The target was the cell division protein SepF from Mycoplasmatota: MFGKKRKETKPKTLLTSFDLMQTKTVLSSDELLDLCDVILGGRALLANFERIPVAEANRMLAFLSGAVYALNGQVHQTGPHTFLFAGEKEYLDGTLKQYIEDVK

The starting binder was a nanobody (VHH): QVQLQESGGGLVQAGGSLRLSCAASGTFLIFFSGGWYRQAPGKERELVASISSDGSTNYADSVKGRFTISRDNAKNTVYLQMNSLKPEDTAVYYCAVGGGSLRGEGEEPQYWGQGTQVTVSS

Folding the sequences together gives this model.
Amino acid sequence: MFGKKRKETKPKTLLTSFDLMQTKTVLSSDELLDLCDVILGGRALLANFERIPVAEANRMLAFLSGAVYALNGQVHQTGPHTFLFAGEKEYLDGTLKQYIEDVK
Amino acid sequence: QVQLQESGGGLVQAGGSLRLSCAASGTFLIFFSGGWYRQAPGKERELVASISSDGSTNYADSVKGRFTISRDNAKNTVYLQMNSLKPEDTAVYYCAVGGGSLRGEGEEPQYWGQGTQVTVSS
């Protein structure tokens, strides 16, 4: 116990799009612009909308998909209420594509 | 758990109309393509109508001009309006959805409903 050694993880010299992905459970429509800012800031957003009513969720999804479209990105539904949003640049290293295939 | 529930089937006289509804629960339909299929006894299930996430529609030749597919994403529902019904329209009608991406074009069905019976009498 005393003197426990923590195994040092070597820092990556480069972070992947998957490493930088932000995961969020959306609790309110008030979060819409903050979610949009994640996408515009060049991070993948993995967001769950299970706590948002259907009509409100579809409105938020439509807004976010417009932002993704402007970035030539893609939106993927990765679960019943879960969506991955990312711009074109975020798909270039292949790590998001691999994640999408892994959760199928 | 994703479920599709059809409603609106029944018995109707030839020349009549029915409106089928397919309500989804456990997911959001915004990026899915939706479709209606039918199967008569002893026949293969066939596509009747489909609607993509962008609202583009496609119809089997046998129903063009009589049937209209539509969707309401706010209600998570796909509809089939069936007018000028004929006895040959008698079948079990199944709702199906597939896709789930921003450019969710017509993909193979991923989820199916239990079916609703439509019977058209002479």
């Amino acid at each position: 116990m005393f003197g426990k050694k923590r195994k040092e993880t070597k820092p990556k010299t480069l972070l992947t799009s998957f490493d930088l992905m932000q995961t969020k459970t959306v609790l309110s429509s008030d979060e819409l612009l903050d979610l949009c800012d994640v996408i515009l800031g060049g991070r993948a957003l993995l967001a769950n909308f299970e706590r948002i009513p259907v009509a409100e969720a579809n409105r938020m999804l439509a807004f976010l998909s417009g932002a993704v479209y402007a970035l030539n990105g893609q939106v993927h539904q990765t679960g019943p209420h879960t969506f991955l949003f990312a711009g074109e640049k975020e798909y270039l290293d292949g790590t998001l594509k691999q994640y999408i295939e892994d959760v199928k | 758990q994703v479920q599709l529930q059809e409603s609106g089937g029944g018995l109707v006289q030839a020349g009549g109309s029915l409106r089928l509804s397919c309500a989804a629960s456990g997911t959001f339909l915004i990026f899915f393509s939706g479709g209606w299929y039918r199967q008569a006894p002893g026949k293969e299930r066939e596509l009747v109508a489909s609607i993509s996430s962008d609202g583009s529609t496609n119809y089997a030749d046998s129903v063009k001009g009589r049937f209209t597919i539509s969707r309401d994403n706010a209600k998570n529902t796909v509809y089939l309006q069936m007018n000028s019904l004929k006895p040959e329209d008698t079948a079990v009608y199944y709702c199906a959805v597939g896709g789930g991406s921003l450019r969710g074009e017509g993909e193979e069905p991923q989820y199916w409903g239990q079916g609703t019976q439509v019977t058209v009498s002479s």

Residues are numbered sequentially along each chain, not by an antibody scheme. Every structure and every effect on binding described here was predicted by computation, not measured.

The site spanned a helical face of SepF, including V54, N58, L61 and S65, and neighbouring strands carrying V75, Q77 and F83. The nanobody's CDR1 lay across this largely hydrophobic surface, while G100 and L102 of its CDR3 formed backbone-to-backbone hydrogen bonds with target Q77 and V75.

Trial 1 made the CDR1 swaps G26L and F28H. G26 had grazed target P80 and H81, while F28 sat among target F49, V54, A57, L61, H81 and F83. The variant was expected to bind more weakly than the starting sequence, which remained the working design. It could not be placed reliably on SepF. A polar histidine probably suited this greasy pocket less well than phenylalanine, although G26L may have contributed.

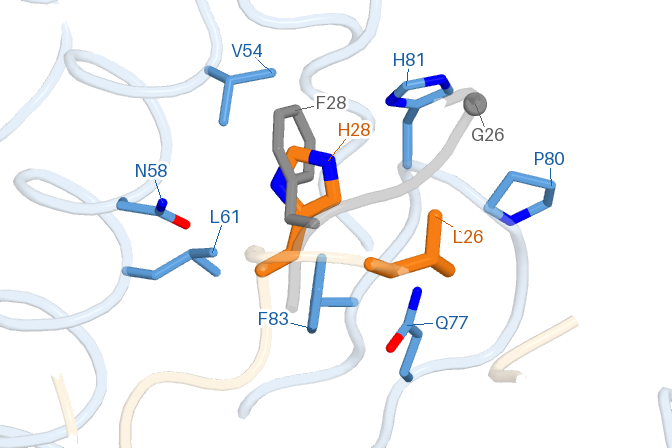
F28H and G26L are shown near target V54, L61, P80, H81 and F83, with old side chains gray, new ones orange and target residues blue. Only one of the repeated predictions is pictured each time, with dashes for its possible hydrogen bonds; only those that persist from model to model count as bonds in the text.

Trial 2 tested L102V in CDR3, where leucine had rested against target S65 and V75. Predicted binding was stronger, and the variant became the working design. Valine kept the contact and backbone bond with V75 but no longer reached S65. Next to it, binder R103 gained a hydrogen bond to the backbone of target Y69 and a contact with Q74. The benefit may therefore have come from the way the loop settled in this particular design.

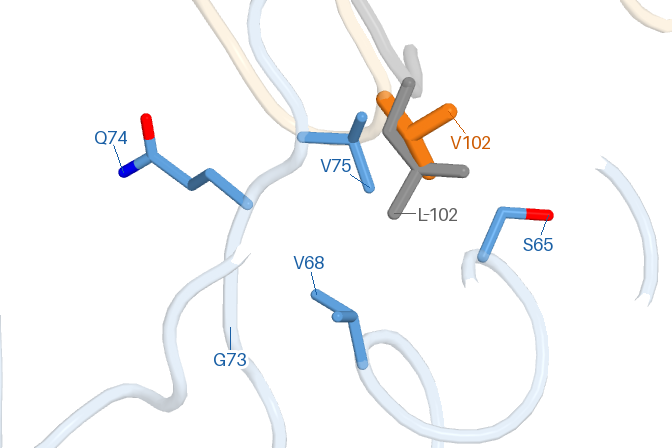
L102V is shown with target S65, V68, G73, Q74 and V75.

Trial 3 combined G26L, F31R and V102M. G26 had lain at the edge of target P80 and H81, F31 against L61, S65, V75 and F83, and V102 against V75. With these swaps, the binder was predicted to grip SepF far worse, and they were dropped. No dependable binding geometry emerged. Placing a charged arginine on a hydrophobic patch was a plausible cause, but its effect was not isolated.

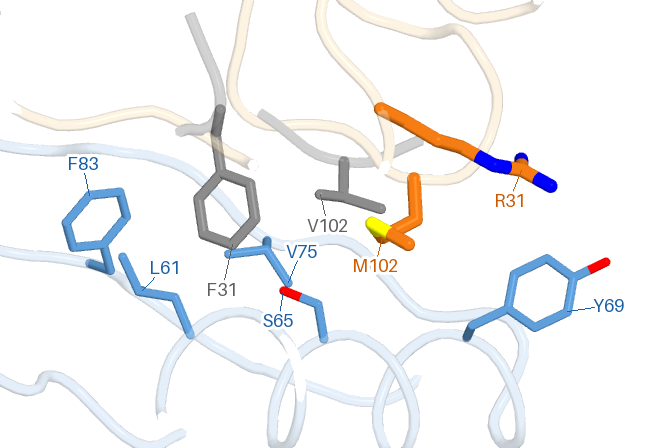
V102M and F31R are shown with target L61, S65, Y69, V75 and F83.

Trial 4 paired I30M with S101G. I30 had touched N58 and L61 on the target helix, and S101 had touched target H76. The pair was expected to bind far more weakly than the working design and was not kept. The variant's position was uncertain, so contacts offered no explanation. Both swaps added flexibility, which may have been costly in this background.

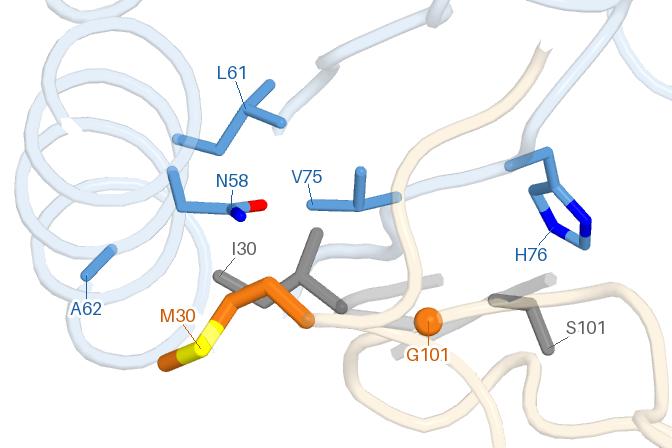
I30M and S101G are shown with target N58, L61, A62, V75 and H76.

Trial 5 joined I30M to V102L, replacing the isoleucine on target N58 and L61 and the valine on target V75. Computed binding was weaker than that of the working design, which stayed unchanged. M30 met target L61 and A62, and L102 regained S65. Binder R103 exchanged a hydrogen bond to target N72 for one to the G73 backbone and lost its contact with Q74. Reversing the swap from trial 2 could have accounted for the decline, leaving the role of methionine unresolved.

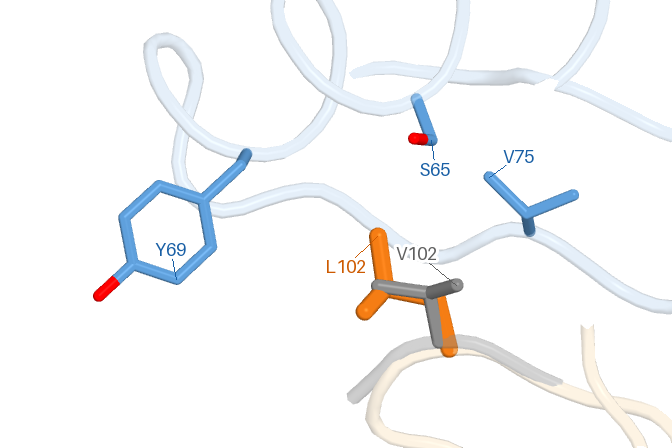
V102L is shown with target S65, Y69 and V75.

Trial 6 introduced F31L, F32Q and G98S. F31 had covered target L61, S65, V75 and F83, F32 had leaned on Q77, and G98 had made no lasting contact. The modelled grip was far worse, and the swaps were discarded. With no trustworthy placement, the cause remained open. Glycine can adopt backbone shapes that serine disfavours, so even G98S could have mattered by altering CDR3.

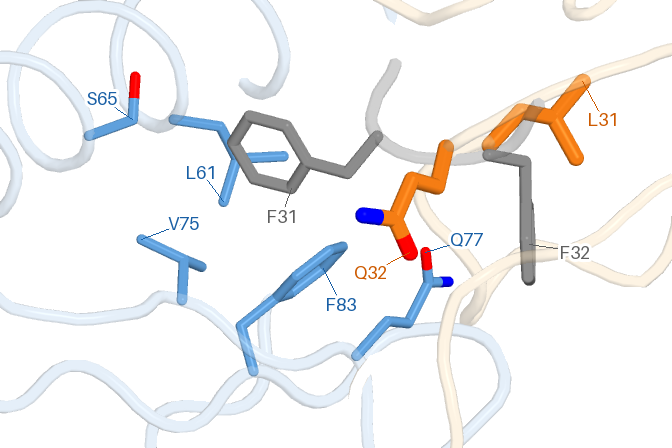
F31L and F32Q are laid onto the earlier design's pose, beside target L61, S65, V75, Q77 and F83.

Trial 7 made F28I and I30L. F28 had occupied the pocket lined by target F49, V54, A57, H81 and F83, and I30 had lain on N58 and L61. The variant was expected to bind far more weakly, and the working design stood. The complex could not be modelled with confidence. Both swaps preserved hydrophobicity, which suggested that size or shape also mattered at one or both positions.

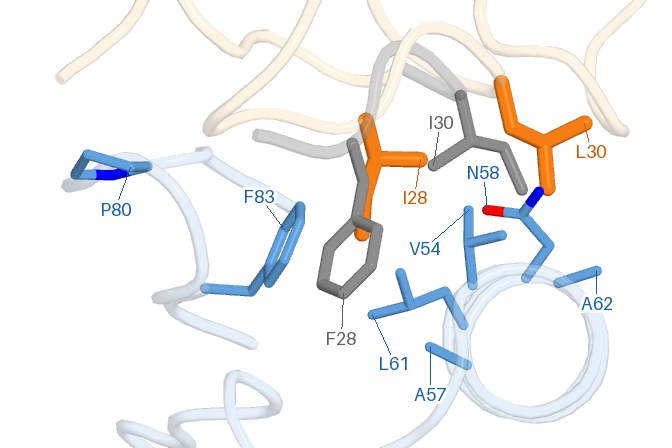
F28I and I30L are laid onto the earlier design's pose, beside target V54, A57, N58, L61 and F83.

Trial 8 combined F31L, F32S and V102L. F31 had contacted target L61, S65, V75 and F83, F32 had contacted Q77, and V102 had contacted V75. Predicted binding was stronger than that of the working design, and all three swaps were carried forward. L31 held on to target V75 and F83, S32 only brushed Q77, and L102 reached S65 and Y69 as well as V75. Binder G100 gained a further hydrogen bond to target Q77 and R103 gained one to the G73 backbone, while S101 lost H76.

Smaller CDR1 side chains may have left room for leucine at 102, since positions 31 and 102 shared the surface around target V75. No swap could be credited alone, but the loss of these two phenylalanines now seemed insufficient to explain trial 6.

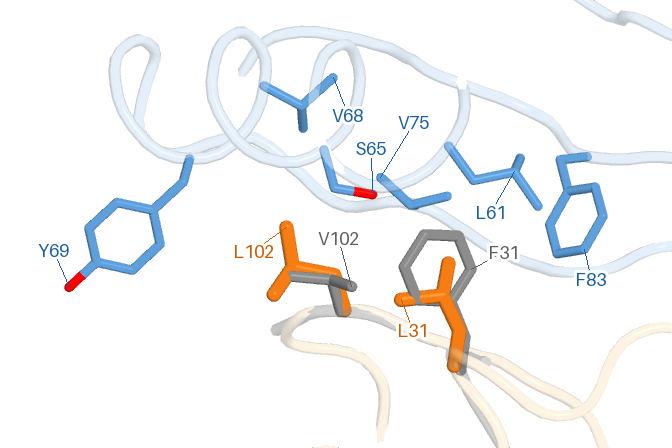
V102L and F31L are shown with target L61, S65, V68, Y69, V75 and F83.

Trial 9 tested F28V, I30N and L102E. F28 had filled its pocket, I30 had touched target N58 and L61, and L102 had touched S65, Y69 and V75. With these changes, the binder was predicted to hold SepF far less well, and none was retained. No reliable arrangement was found. The likely cost was lost hydrophobic burial, as the swaps made one side chain smaller, one polar and one charged.

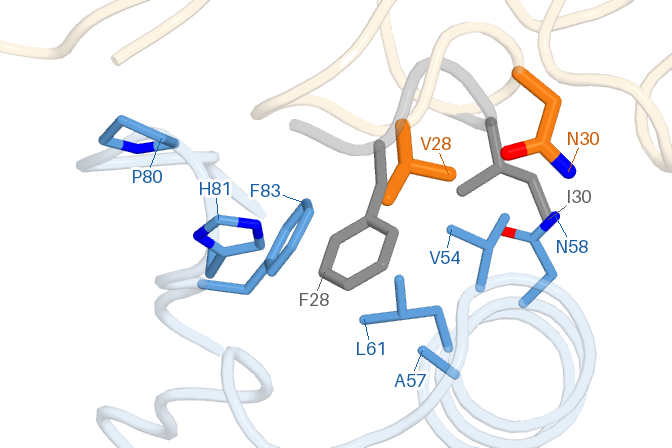
F28V and I30N are laid onto the earlier design's pose, beside target V54, A57, N58, L61, H81 and F83.

Trial 10 made F28I, G99S and R103H. Besides the pocket residue F28, this replaced a glycine that skimmed target Q77 and an arginine that lay along target Y69, N72 and Q74, bonding to the Y69 and G73 backbones. Far weaker binding was expected, and the variant was set aside. Its placement was unresolved. Both F28I and R103H shortened side chains with extensive contacts, so either could have been responsible, and G99S was not excluded.

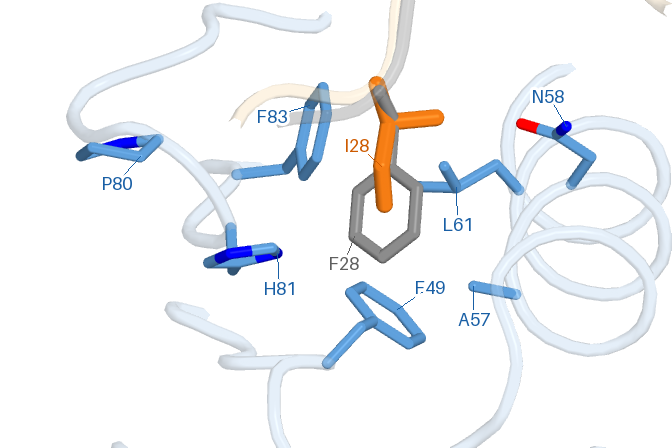
F28I is shown with target F49, A57, L61, H81 and F83.

Trial 11 tested R103G alone, at the arginine that reached target Y69, N72, G73 and Q74. Computed binding was far weaker than that of the working design, so arginine stayed. Although the variant had no well-defined pose, this single swap tied the loss to position 103. Glycine presumably gave up the arginine's packing and its hydrogen bonds to the target backbone, and may also have loosened CDR3.

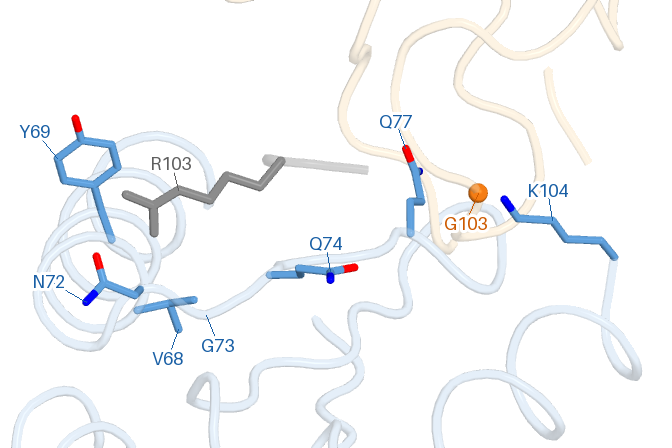
R103G is laid onto the earlier design's pose, beside target Y69, N72, G73 and Q74.

Trial 12 paired I30M with G34L. I30 had rested on target N58 and L61, whereas G34 had no persistent target contact. With this pair, the predicted grip was far better, and the variant became the working design. M30 covered target N58, L61 and A62, and its backbone bonded to N58. The backbone of binder G26 gained a bond to target H81, and framework residues N73 and N76 settled against target N58 and V54, respectively.

L34 also stayed off the target and may have helped by supporting CDR1 from within the nanobody. Because I30M had appeared in two variants with weaker predicted binding, the gain probably depended on L34 or on the swaps already in place.

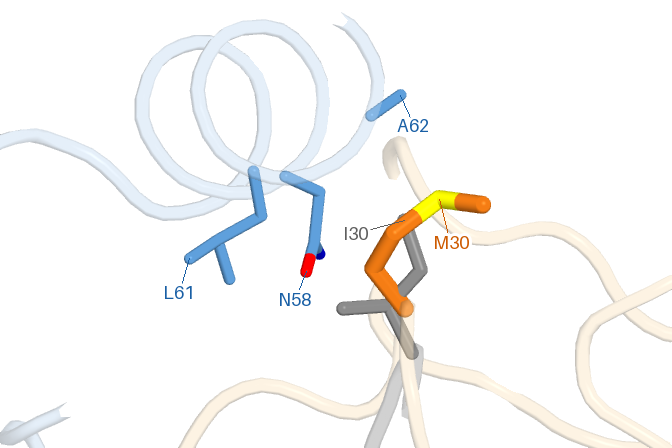
I30M is shown with target N58, L61 and A62.

Trial 13 made L102H, at a leucine then nestled against target S65, V68, Y69 and V75. The variant was expected to bind far more weakly, and leucine was retained. Histidine kept the backbone bond to V75 and still touched V75 and Y69, but lost S65 and V68. Binder R103 also lost its bonds to the target Y69 and G73 backbones and its contact with N72. A flat, polar ring apparently fitted this hydrophobic spot poorly and unsettled its neighbour.

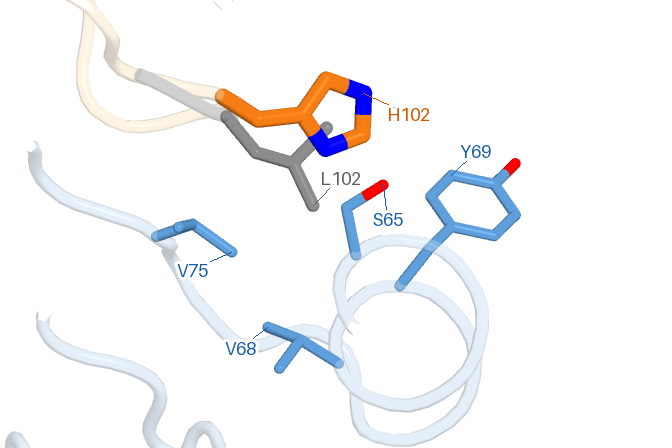
L102H is shown with target S65, V68, Y69 and V75.

Trial 14 combined L31F, S32T and G100Y. L31 had touched target V75 and F83, S32 had grazed Q77, and the G100 backbone had bonded to Q77. Predicted binding was far weaker than that of the working design, and the swaps were rejected. No credible pose was obtained. Since earlier designs had accommodated F31, a bulky tyrosine at the close approach to Q77 was the likeliest cause, though it was not tested alone.

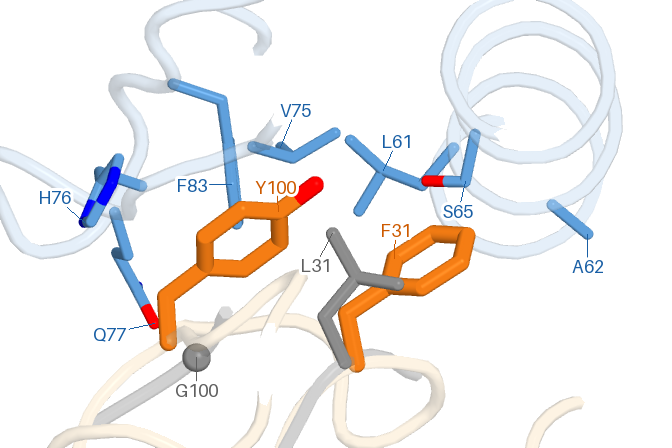
G100Y and L31F are laid onto the earlier design's pose, beside target L61, S65, V75, H76, Q77 and F83.

Trial 15 made S33T and S101G. S33 had no stable target contact, and S101 had only skimmed target V75. With both swaps, the binder was predicted to grip better, and they entered the working design. Neither new residue added a contact. Elsewhere, binder L31 gained target L61 and S65 and R103 gained Q74, while F28 lost F83 and R103 lost its bond to the Y69 backbone. The effect was probably indirect, through loop shape. Given trial 4, S101G could not be taken as helpful in every setting.

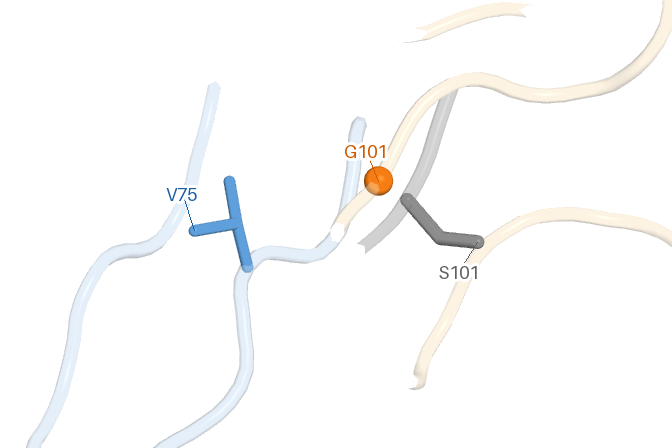
S101G is shown with target V75.

Trial 16 introduced G100V and G101P. G100 had hydrogen-bonded through its backbone to target Q77, and G101 had lightly touched V75. The variant was expected to bind far more weakly than the working design and was not adopted. V100 touched Q77 without those bonds, and P101 made no consistent contact. Binder R103 lost its hold on target G73 and Q74, although F28 regained F83. Valine and proline both restrict the backbone and probably kept CDR3 from following the target strand.

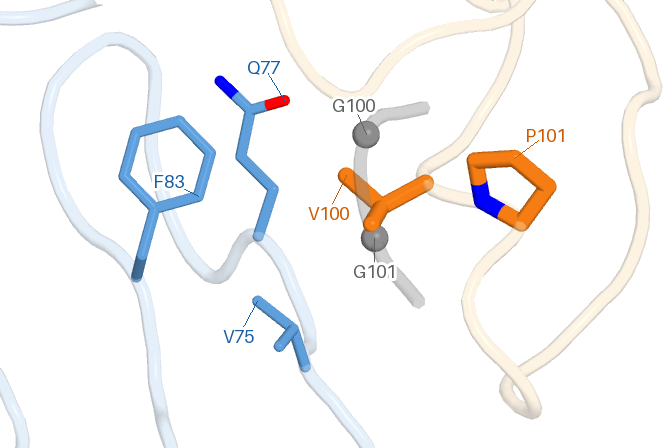
G100V and G101P are shown with target V75, Q77 and F83.

The best design overall came from trial 15. It differed from the start by I30M, F31L, F32S, S33T, G34L and S101G, with position 102 back at leucine. Its predicted binding was far stronger than that of the start, and its interface was modelled with confidence.

Its sequence was: QVQLQESGGGLVQAGGSLRLSCAASGTFLMLSTLGWYRQAPGKERELVASISSDGSTNYADSVKGRFTISRDNAKNTVYLQMNSLKPEDTAVYYCAVGGGGLRGEGEEPQYWGQGTQVTVSS

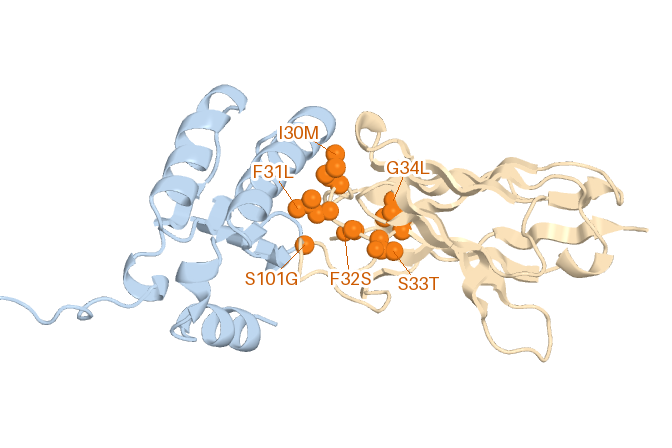
The whole final complex is shown with SepF pale blue, the nanobody pale orange and the side chains that differ from the start as orange spheres.

Overall, the predictions favoured a binder that held SepF with hydrophobic CDR1 side chains and a close-fitting CDR3 backbone. In CDR1, this meant phenylalanine at 28 in the pocket around target F49, V54 and L61, methionine at 30 along the helix, and leucine at 31 between helix and strand. These worked alongside a small S32 and the non-contacting T33 and L34, although the swaps at 30 to 34 were assessed only in combinations. Binder T27, N73 and N76 supplied hydrogen bonds but were never varied.

In CDR3, the predictions favoured glycine at 100 for backbone pairing with target Q77, an aliphatic residue at 102 against V75 (valine beside the original CDR1, leucine in the final design), and arginine at 103 reaching target Y69 and N72 to Q74. The clearest changes to avoid were histidine at 102 and glycine at 103, each tested alone. Combined swaps also argued against replacing F28, placing charge at 31 or 102, and putting bulky or rigid residues at 100 and 101.